# An antibody Fv against a 4Fe-4S ferredoxin-type domain

A lysine just past a cysteine-proline pair stood out on the target, a 4Fe-4S ferredoxin-type domain-containing protein, because it placed a positive charge beside a largely hydrophobic surface. All structures and binding effects described here were computed, and none was checked by experiment.

Target sequence: MKYPVINEEWCKGCGICVAVCPKQVLRVSPTKINKRGLNVAEAQAPEKCIGCRLCETVCPDFAITIVEG

Starting Fv: VH: QVQLQQSGPRLVRPSQTLSLTCAISGDSSSRGVTSYSWIRQSPSRGLEWLGRTYLQYPDDNDYAVSVKSRITVNPDTSRNQFTLQLNSVTPEDTALYYCAREVYRVSPGGFSQRYYWGQGTLVTVSS VL: QSALTQPASVSGSPGQSITISCTGTSSDIGRYNSVNWYQQHPDKAPKVLLYEVSRHASGVSSRFSGSKSGNTASLTISGLQAEDQADYHCSSPGGDGTRVFGGGTKLTVL

Predicted structure:
């Protein structure tokens, strides 16, 4: 099973990965905040991931990686 | 220019299977992710999304709840086309059927989406 | 019955601004940012105007703008022109990979 993993300290919460995901796997968390006070991306439906890696490609912070469980 | 060419019968009898094909031409790009959808439109229901497939991920189809038990969308990556099969049709399936292509193009820091729609095929379900 | 609620019709005069609403629930518009708007002239296929709430499709005028608050998305057309007379539809993800449409809004330019 493929799913995204987010480095919360690197993520600035821009939401680009959320916008590009064709399966709506990601969201900017309404509650999870990193040390810089920014809401960070998280997987809301990791089981829907198809492993396309669009989120990896688009992230300007290199904060998101597709892993295989 | 990308074009979507729809084909299939325009009259289907009740209880039979509606089958439509959508062929894509004019696109040589393989970058990004491409999804293909079927949407129908009728006076009583308006626009209704039916289902989606991905040529690169043929096992990850999504279907509308209202038709999930009767619908199949089949990609054909070798012919750059996809099909709709809707089983056990009734007169309420009479509609203008559209195929659509969505292309996600990405780069570091940005993305765009491009949308292409077929011309529509009016399918009548009647005895 | 459409999953998203739009007004059946709206009207405006040339040069005015108008807004079309698209109201859903916390399970669709309130949850997802992949809200699209479509323009449809008579006897033609729908054309995507906006995606991801507010991003313009290729070639779409800046007179069209979009926003979202809570469970409601809005399409605003400024500087209304005669050619804007058309049907307007919204859509959103509905969960489990689905997409749902609004019932459509007929815009009349007076």
């Amino acid at each position: 099973m493929k799913y995204p993993v987010i480095n919360e300290e690197w993520c600035k919460g821009c939401g680009i990965c959320v916008a590009v995901c064709p399966k709506q796997v990601l969201r900017v968390s309404p509650t999870k905040i990193n040390k810089r006070g920014l809401n960070v991306a998280e997987a809301q439906a990791p089981e829907k991931c198809i492993g396309c890696r669009l989120c990896e490609t688009v992230c300007p912070d290199f904060a998101i990686t597709i892993v295989e469980g | 220019q990308v074009q979507l060419q729809q084909s299939g019968p325009r009259l289907v009898r009740p209880s039979q299977t509606l089958s439509l094909t959508c062929a894509i031409s004019g696109d040589s790009s393989s970058r990004g992710v491409t999804s293909y959808s079927w949407i129908r439109q009728s006076p009583s229901r308006g626009l209704e999304w039916l289902g989606r497939t991905y040529l690169q991920y043929p096992d990850d189809n999504d279907y509308a709840v209202s038709v999930k038990s009767r619908i199949t969308v089949n990609p054909d990556t070798s012919r750059n086309q996809f099909t709709l099969q809707l089983n056990s049709v009734t007169p309420e399936d009479t509609a203008l059927y559209y195929c659509a292509r969505e292309v996600y193009r990405v780069s570091p820091g940005g993305f765009s989406q491009r949308y292409y729609w077929g011309q529509g095929t009016l399918v009548t379900v009647s005895s | 019955q459409s999953a998203l609620t739009q007004p059946a019709s709206v009207s405006g005069s040339p040069g005015q601004s108008i807004t079309i609403s698209c109201t859903g629930t916390s399970s669709d518009i309130g949850r997802y940012n992949s809200v699209n708007w479509y323009q449809q002239h008579p006897d033609k296929a729908p054309k995507v105007l906006l995606y991801e709430v507010s991003r313009h499709a290729s070639g779409v005028s800046s007179r069209f703008s979009g926003s979202k608050s809570g469970n409601t998305a809005s399409l605003t057309i400024s500087g209304l022109q005669a050619e804007d007379q058309a049907d307007y539809h919204c859509s959103s993800p509905g969960g489990d990979g689905t997409r749902v449409f609004g019932g459509g809004t007929k815009l009349t330019v007076l």

Numbering is sequential along each chain, with binder residues marked heavy or light. The lysine, target K23, formed a salt bridge with heavy D62. Nearby, CDR-H2 covered the target's I50 loop, CDR-H3 lay across the helices carrying target V20 and L54, and the light chain met target Q24.

## The aromatic side chains of the interface

Once heavy F111W was made, the binder was predicted to grip about as tightly as the running best, which remained the starting design. In CDR-H3, the phenylalanine rested against target I16, A19 and V20, and tryptophan covered the same residues. This hydrophobic helix face apparently had room for a larger ring but offered it nothing extra.

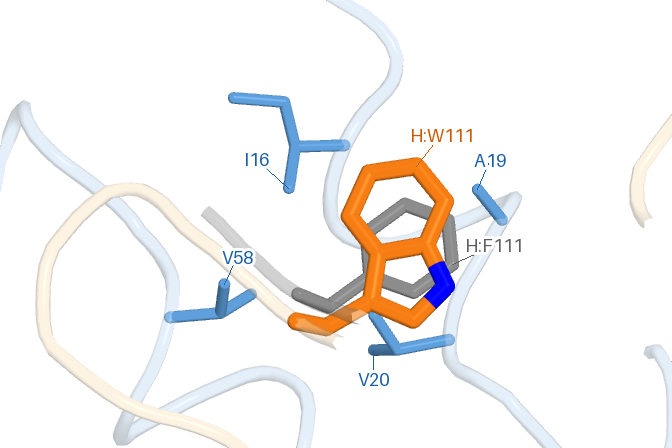
Heavy F111W beside target I16, A19, V20 and V58, with the old side chain gray, the new one orange and target residues blue. Throughout, dashed lines are the polar contacts of just the one model drawn; a bond that most other predictions lack is treated as absent in the text.

Heavy G32M/light Y32H on the binder: predicted binding fell far below the running best, and the pair was dropped. Heavy G32 in CDR-H1 had grazed target L54, while light Y32 in CDR-L1 had leaned on target Q24. The variant could not be placed reliably. Methionine may have crowded the interface, or the smaller histidine ring may have covered the glutamine poorly, but the effects were not separated.

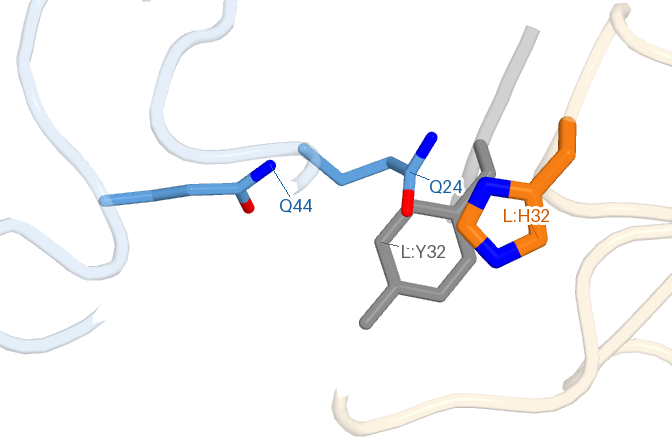
Light Y32H with target Q24 and Q44.

If tested, heavy Y57W/G109A was expected to come out far behind the running best, so neither change was kept. Heavy Y57 in CDR-H2 had lain against target I50 and C52, and heavy G109 in CDR-H3 had shared a backbone hydrogen bond with target V58. No trustworthy complex emerged. A bulkier ring or the loss of glycine's backbone freedom could each have spoiled the fit.

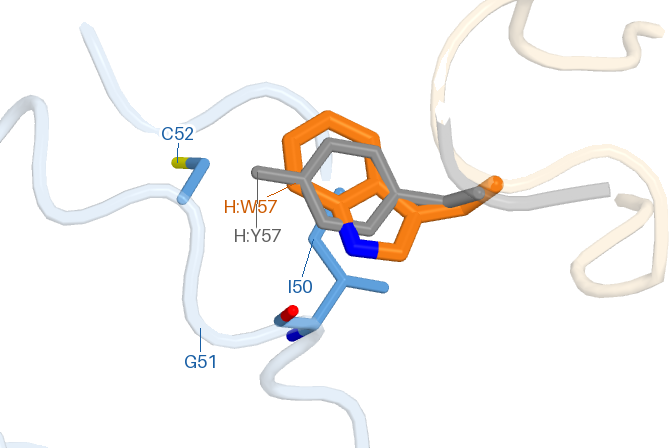
Heavy Y57W with target I50, G51 and C52.

With heavy Y54E in place, the modelled grip was far looser than that of the running best, and tyrosine stayed. Its ring in CDR-H2 had contacted target K23 and I50, whereas the variant's position on the target was uncertain. Glutamate might seem a natural partner for lysine, but heavy D62 already filled that role. The change probably removed useful nonpolar surface while adding charge to an acidic stretch of the binder.

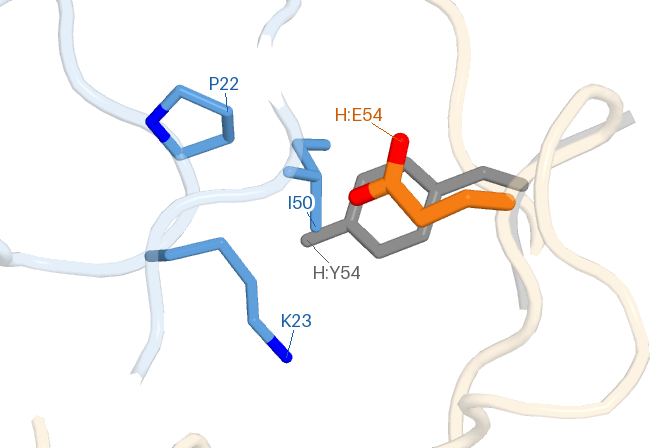
Heavy Y54E laid onto the earlier design's pose, with target P22, K23 and I50.

Heavy F111L on the binder: computed binding was sharply down against the running best, and the change was discarded. Phenylalanine had covered target I16, A19 and V20, but with leucine no dependable arrangement was found. Since tryptophan had been tolerated, this patch seemed to need a broad aromatic face, which a smaller aliphatic side chain could not supply.

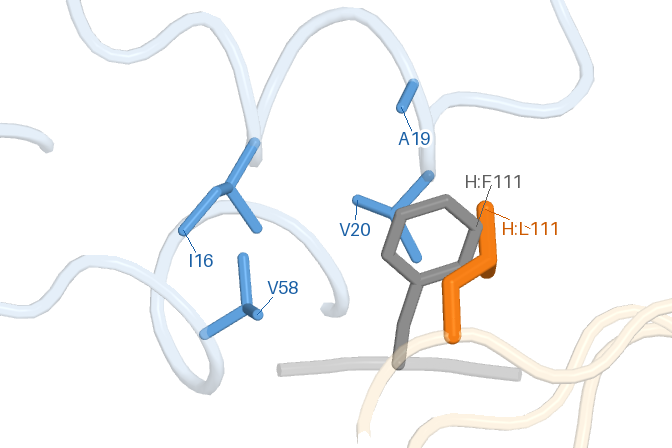
Heavy F111L with target I16, A19, V20 and V58.

## The heavy loops around target I50 and L54

Heavy Y104I was expected to finish ahead of the running best in a test, and it was carried forward. The CDR-H3 tyrosine had touched target V20, P22 and L54, while isoleucine in this model retained only L54. The contacts alone did not explain the gain. A compact, branched side chain may simply have sat more comfortably against this hydrophobic surface.

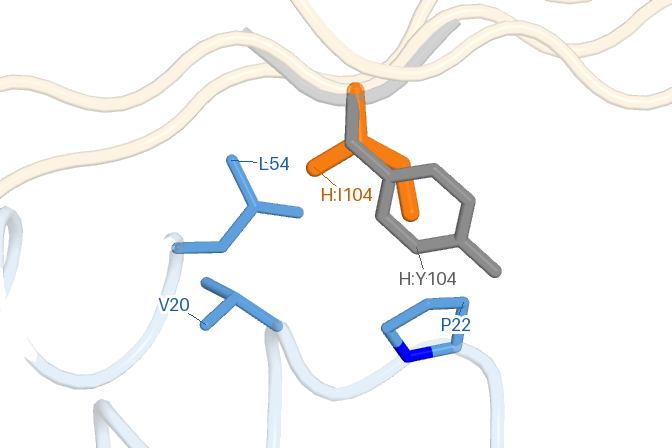
Heavy Y104I with target V20, P22 and L54.

Once heavy Y57I/D60M was introduced, the binder was predicted to hold far more loosely than the running best, and the pair was rejected. Both original CDR-H2 residues had contacted target I50, with the tyrosine also reaching target C52. The variant gave no credible binding geometry. Both pairs that replaced heavy Y57 had fared badly, suggesting that it mattered, although neither isolated it.

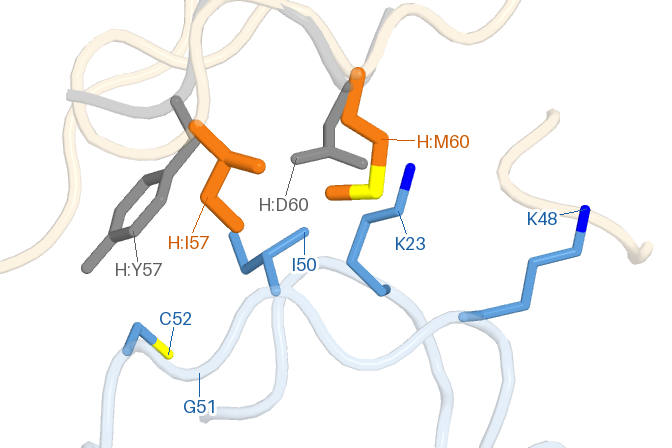
Heavy Y57I/D60M laid onto the earlier design's pose, with target K23, K48, I50, G51 and C52.

Heavy P108N on the binder: predicted binding was flat against the running best, so proline remained. This CDR-H3 residue had only brushed target T57 and V58, and asparagine found no lasting contact. Little appeared to depend on the proline ring, and the short amide gained nothing in its place.

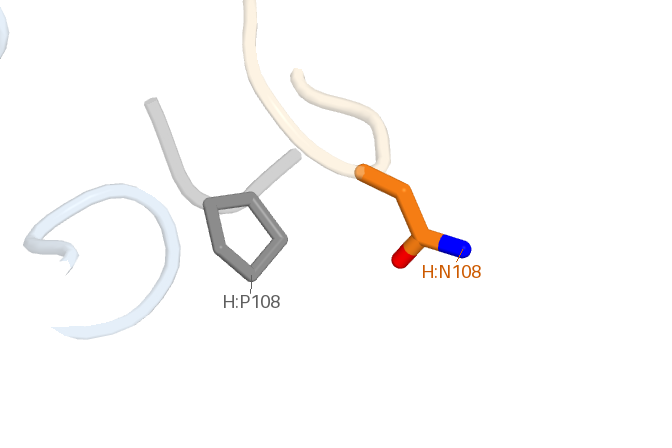
Heavy P108N, with the old binder laid onto the new pose and no target residue near enough to draw.

## The target's K23 loop and neighboring backbone

If tested, light G97A was expected to come out ahead of the running best, and it was adopted. Glycine in CDR-L3 had made no consistent contact, whereas alanine settled against target K23. Heavy D62 also gained close contact with that lysine, alongside its salt bridge. Lysine has a long hydrocarbon stem beneath its charge, and the added methyl group plausibly helped enclose it.

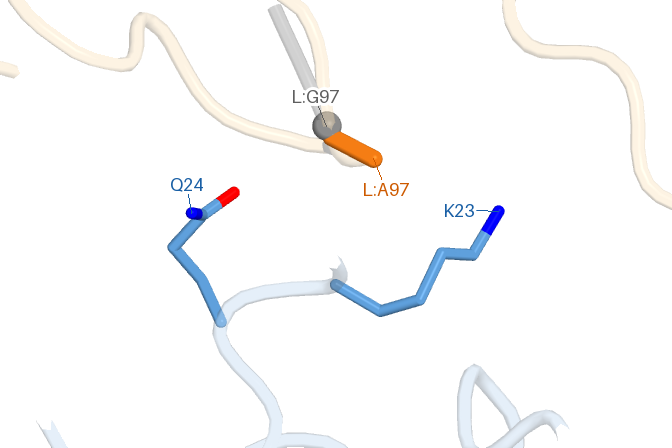
Light G97A with target K23 and Q24.

Once heavy Q113K/light S34E was made, the predicted grip was far tighter than that of the running best, and both changes were kept. Heavy Q113 in CDR-H3 had scarcely reached target A19, but lysine donated a hydrogen bond to its backbone. Light S34 in CDR-L1 had lacked a stable partner, but glutamate lay against target Q24 and hydrogen-bonded to it. The longer side chains seemed to close gaps to polar groups, though the share due to each was unknown.

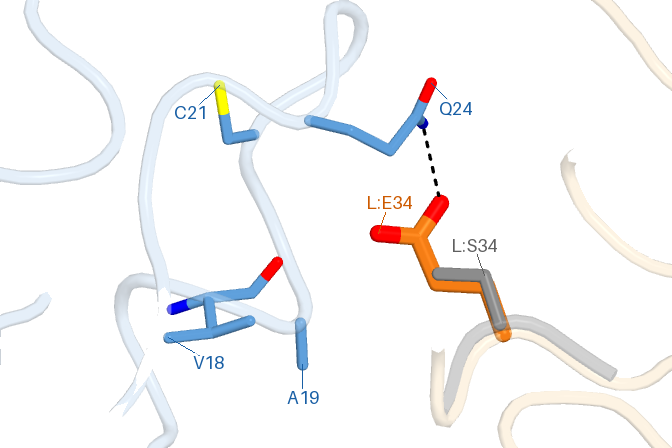
Light S34E with target V18, A19, C21 and Q24.

Heavy Y54F/P108R on the binder: modelled binding was up, making this the running best. Phenylalanine preserved the ring's contacts with target P22, K23 and I50. It gave up a hydrogen bond that tyrosine had by then formed with the target P22 backbone, and heavy R52 gained one there.

At heavy 108, arginine replaced proline's glancing touch with hydrogen bonds to the backbone of target E56, T57 and C59, and it rested against target P60 and F62. Its reach and carbonyl-binding guanidinium group may have supplied what asparagine lacked, but neither change in this pair was examined alone.

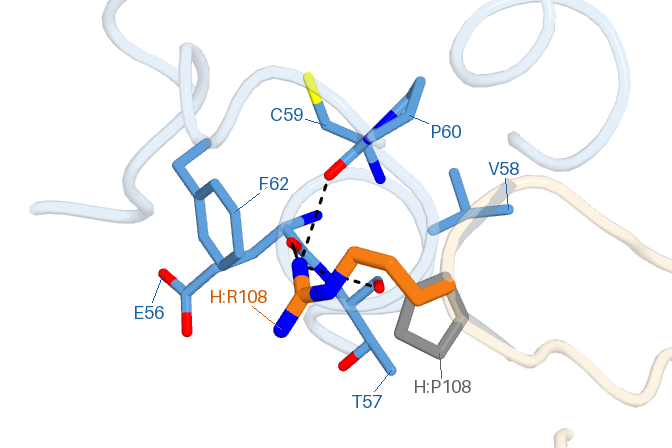
Heavy P108R with target E56, T57, V58, C59, P60 and F62.

## CDR-H3 and the light-chain rim

In a test, heavy I104M was expected to fall behind the running best, so isoleucine stayed. Isoleucine now contacted target V20, P22 and L54, while methionine reached only V20. The hydrogen bond from heavy K113 to target A19 also disappeared. A flexible, unbranched chain may have supported the loop less well despite being hydrophobic.

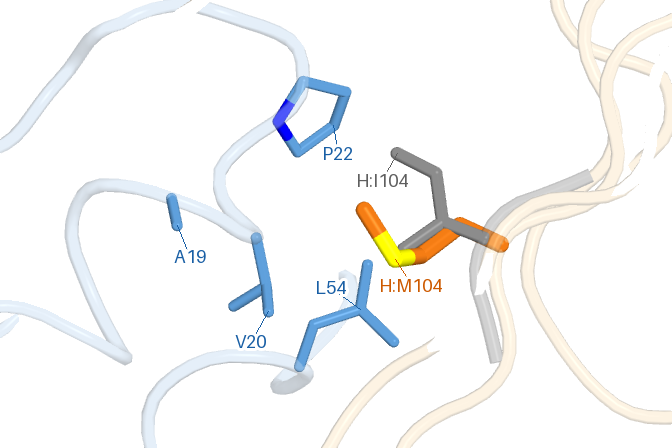
Heavy I104M with target A19, V20, P22 and L54.

With heavy G110E made, the binder was predicted to hold about as tightly as the running best, and the change was not retained. Glycine and glutamate alike only skimmed target V58. This CDR-H3 position apparently left room for a charged side chain without giving it a partner.

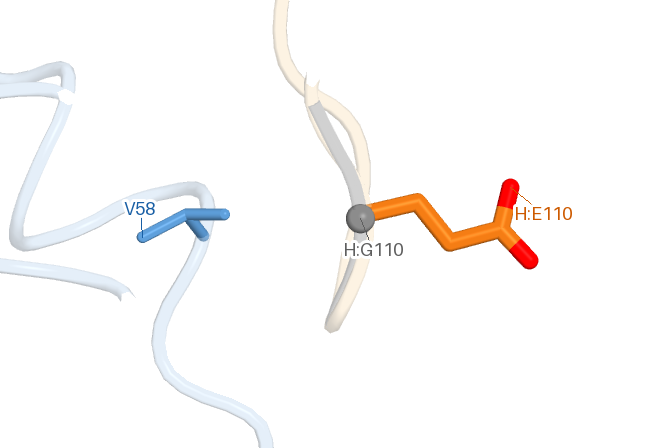
Heavy G110E with target V58.

Light R31K on the binder: computed binding was level with the running best, which kept its arginine. That CDR-L1 residue sat near the like charge of target R27, whereas lysine made marginal contact with target Q44. The swap preserved the positive charge, and any relief of repulsion was presumably too small to matter.

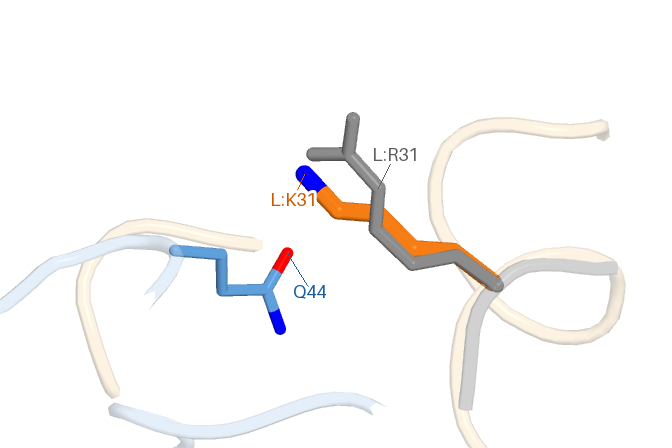
Light R31K with target Q44.

If tested, heavy I104M/G109V was expected to trail the running best, and it was set aside. Methionine kept target V20 and L54 but lost P22, and valine lost glycine's backbone hydrogen bond to target V58. Heavy R108 also let go of target E56 and P60, and heavy K113 lost its bond to target A19. Valine may have distorted the loop, but methionine alone had already been unfavorable, so valine's own cost remained unclear.

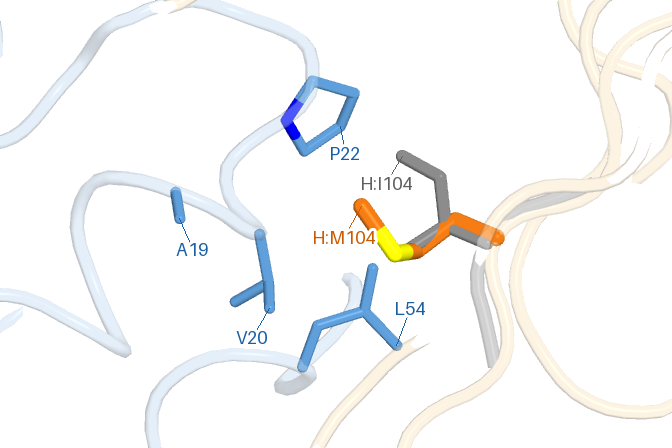
Heavy I104M in the paired variant, with target A19, V20, P22 and L54.

## The assembled interface

The best design overall carried heavy Y54F/Y104I/P108R/Q113K and light S34E/G97A. It was predicted to bind far better than the start, and its interface was modelled with confidence.

Final Fv: VH: QVQLQQSGPRLVRPSQTLSLTCAISGDSSSRGVTSYSWIRQSPSRGLEWLGRTFLQYPDDNDYAVSVKSRITVNPDTSRNQFTLQLNSVTPEDTALYYCAREVIRVSRGGFSKRYYWGQGTLVTVSS VL: QSALTQPASVSGSPGQSITISCTGTSSDIGRYNEVNWYQQHPDKAPKVLLYEVSRHASGVSSRFSGSKSGNTASLTISGLQAEDQADYHCSSPGGDATRVFGGGTKLTVL

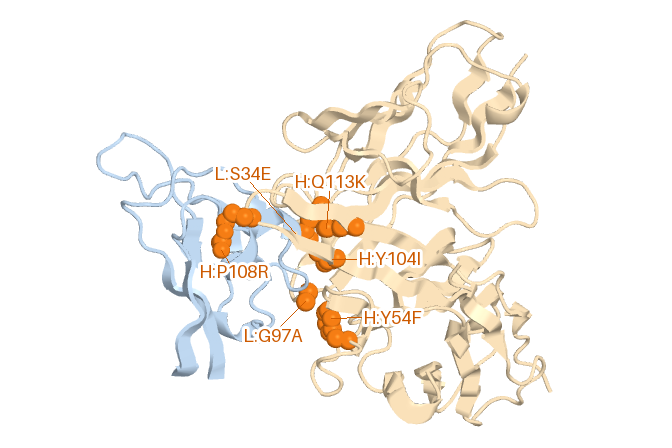
The whole final complex, with the target pale blue, the binder pale orange and side chains that differ from the start as orange spheres.

The predictions favored hydrophobic side chains matched in shape to each patch: an aromatic ring at heavy 111 over target I16, A19 and V20, another at heavy 54 beside target P22, K23 and I50, and isoleucine at heavy 104 against target L54. Around target K23, they favored alanine at light 97 alongside the salt bridge from heavy D62.

They also favored long polar side chains that reached hydrogen-bond partners, although each arrived in a paired change. These were arginine at heavy 108 and lysine at heavy 113 for the target backbone, and glutamate at light 34 for target Q24.

The models argued against leucine at heavy 111, glutamate at heavy 54 and methionine at heavy 104. With less certainty, they supported leaving heavy G32, heavy Y57, heavy G109 and light Y32 alone, while the swaps tried at heavy 110 and light 31 made little predicted difference.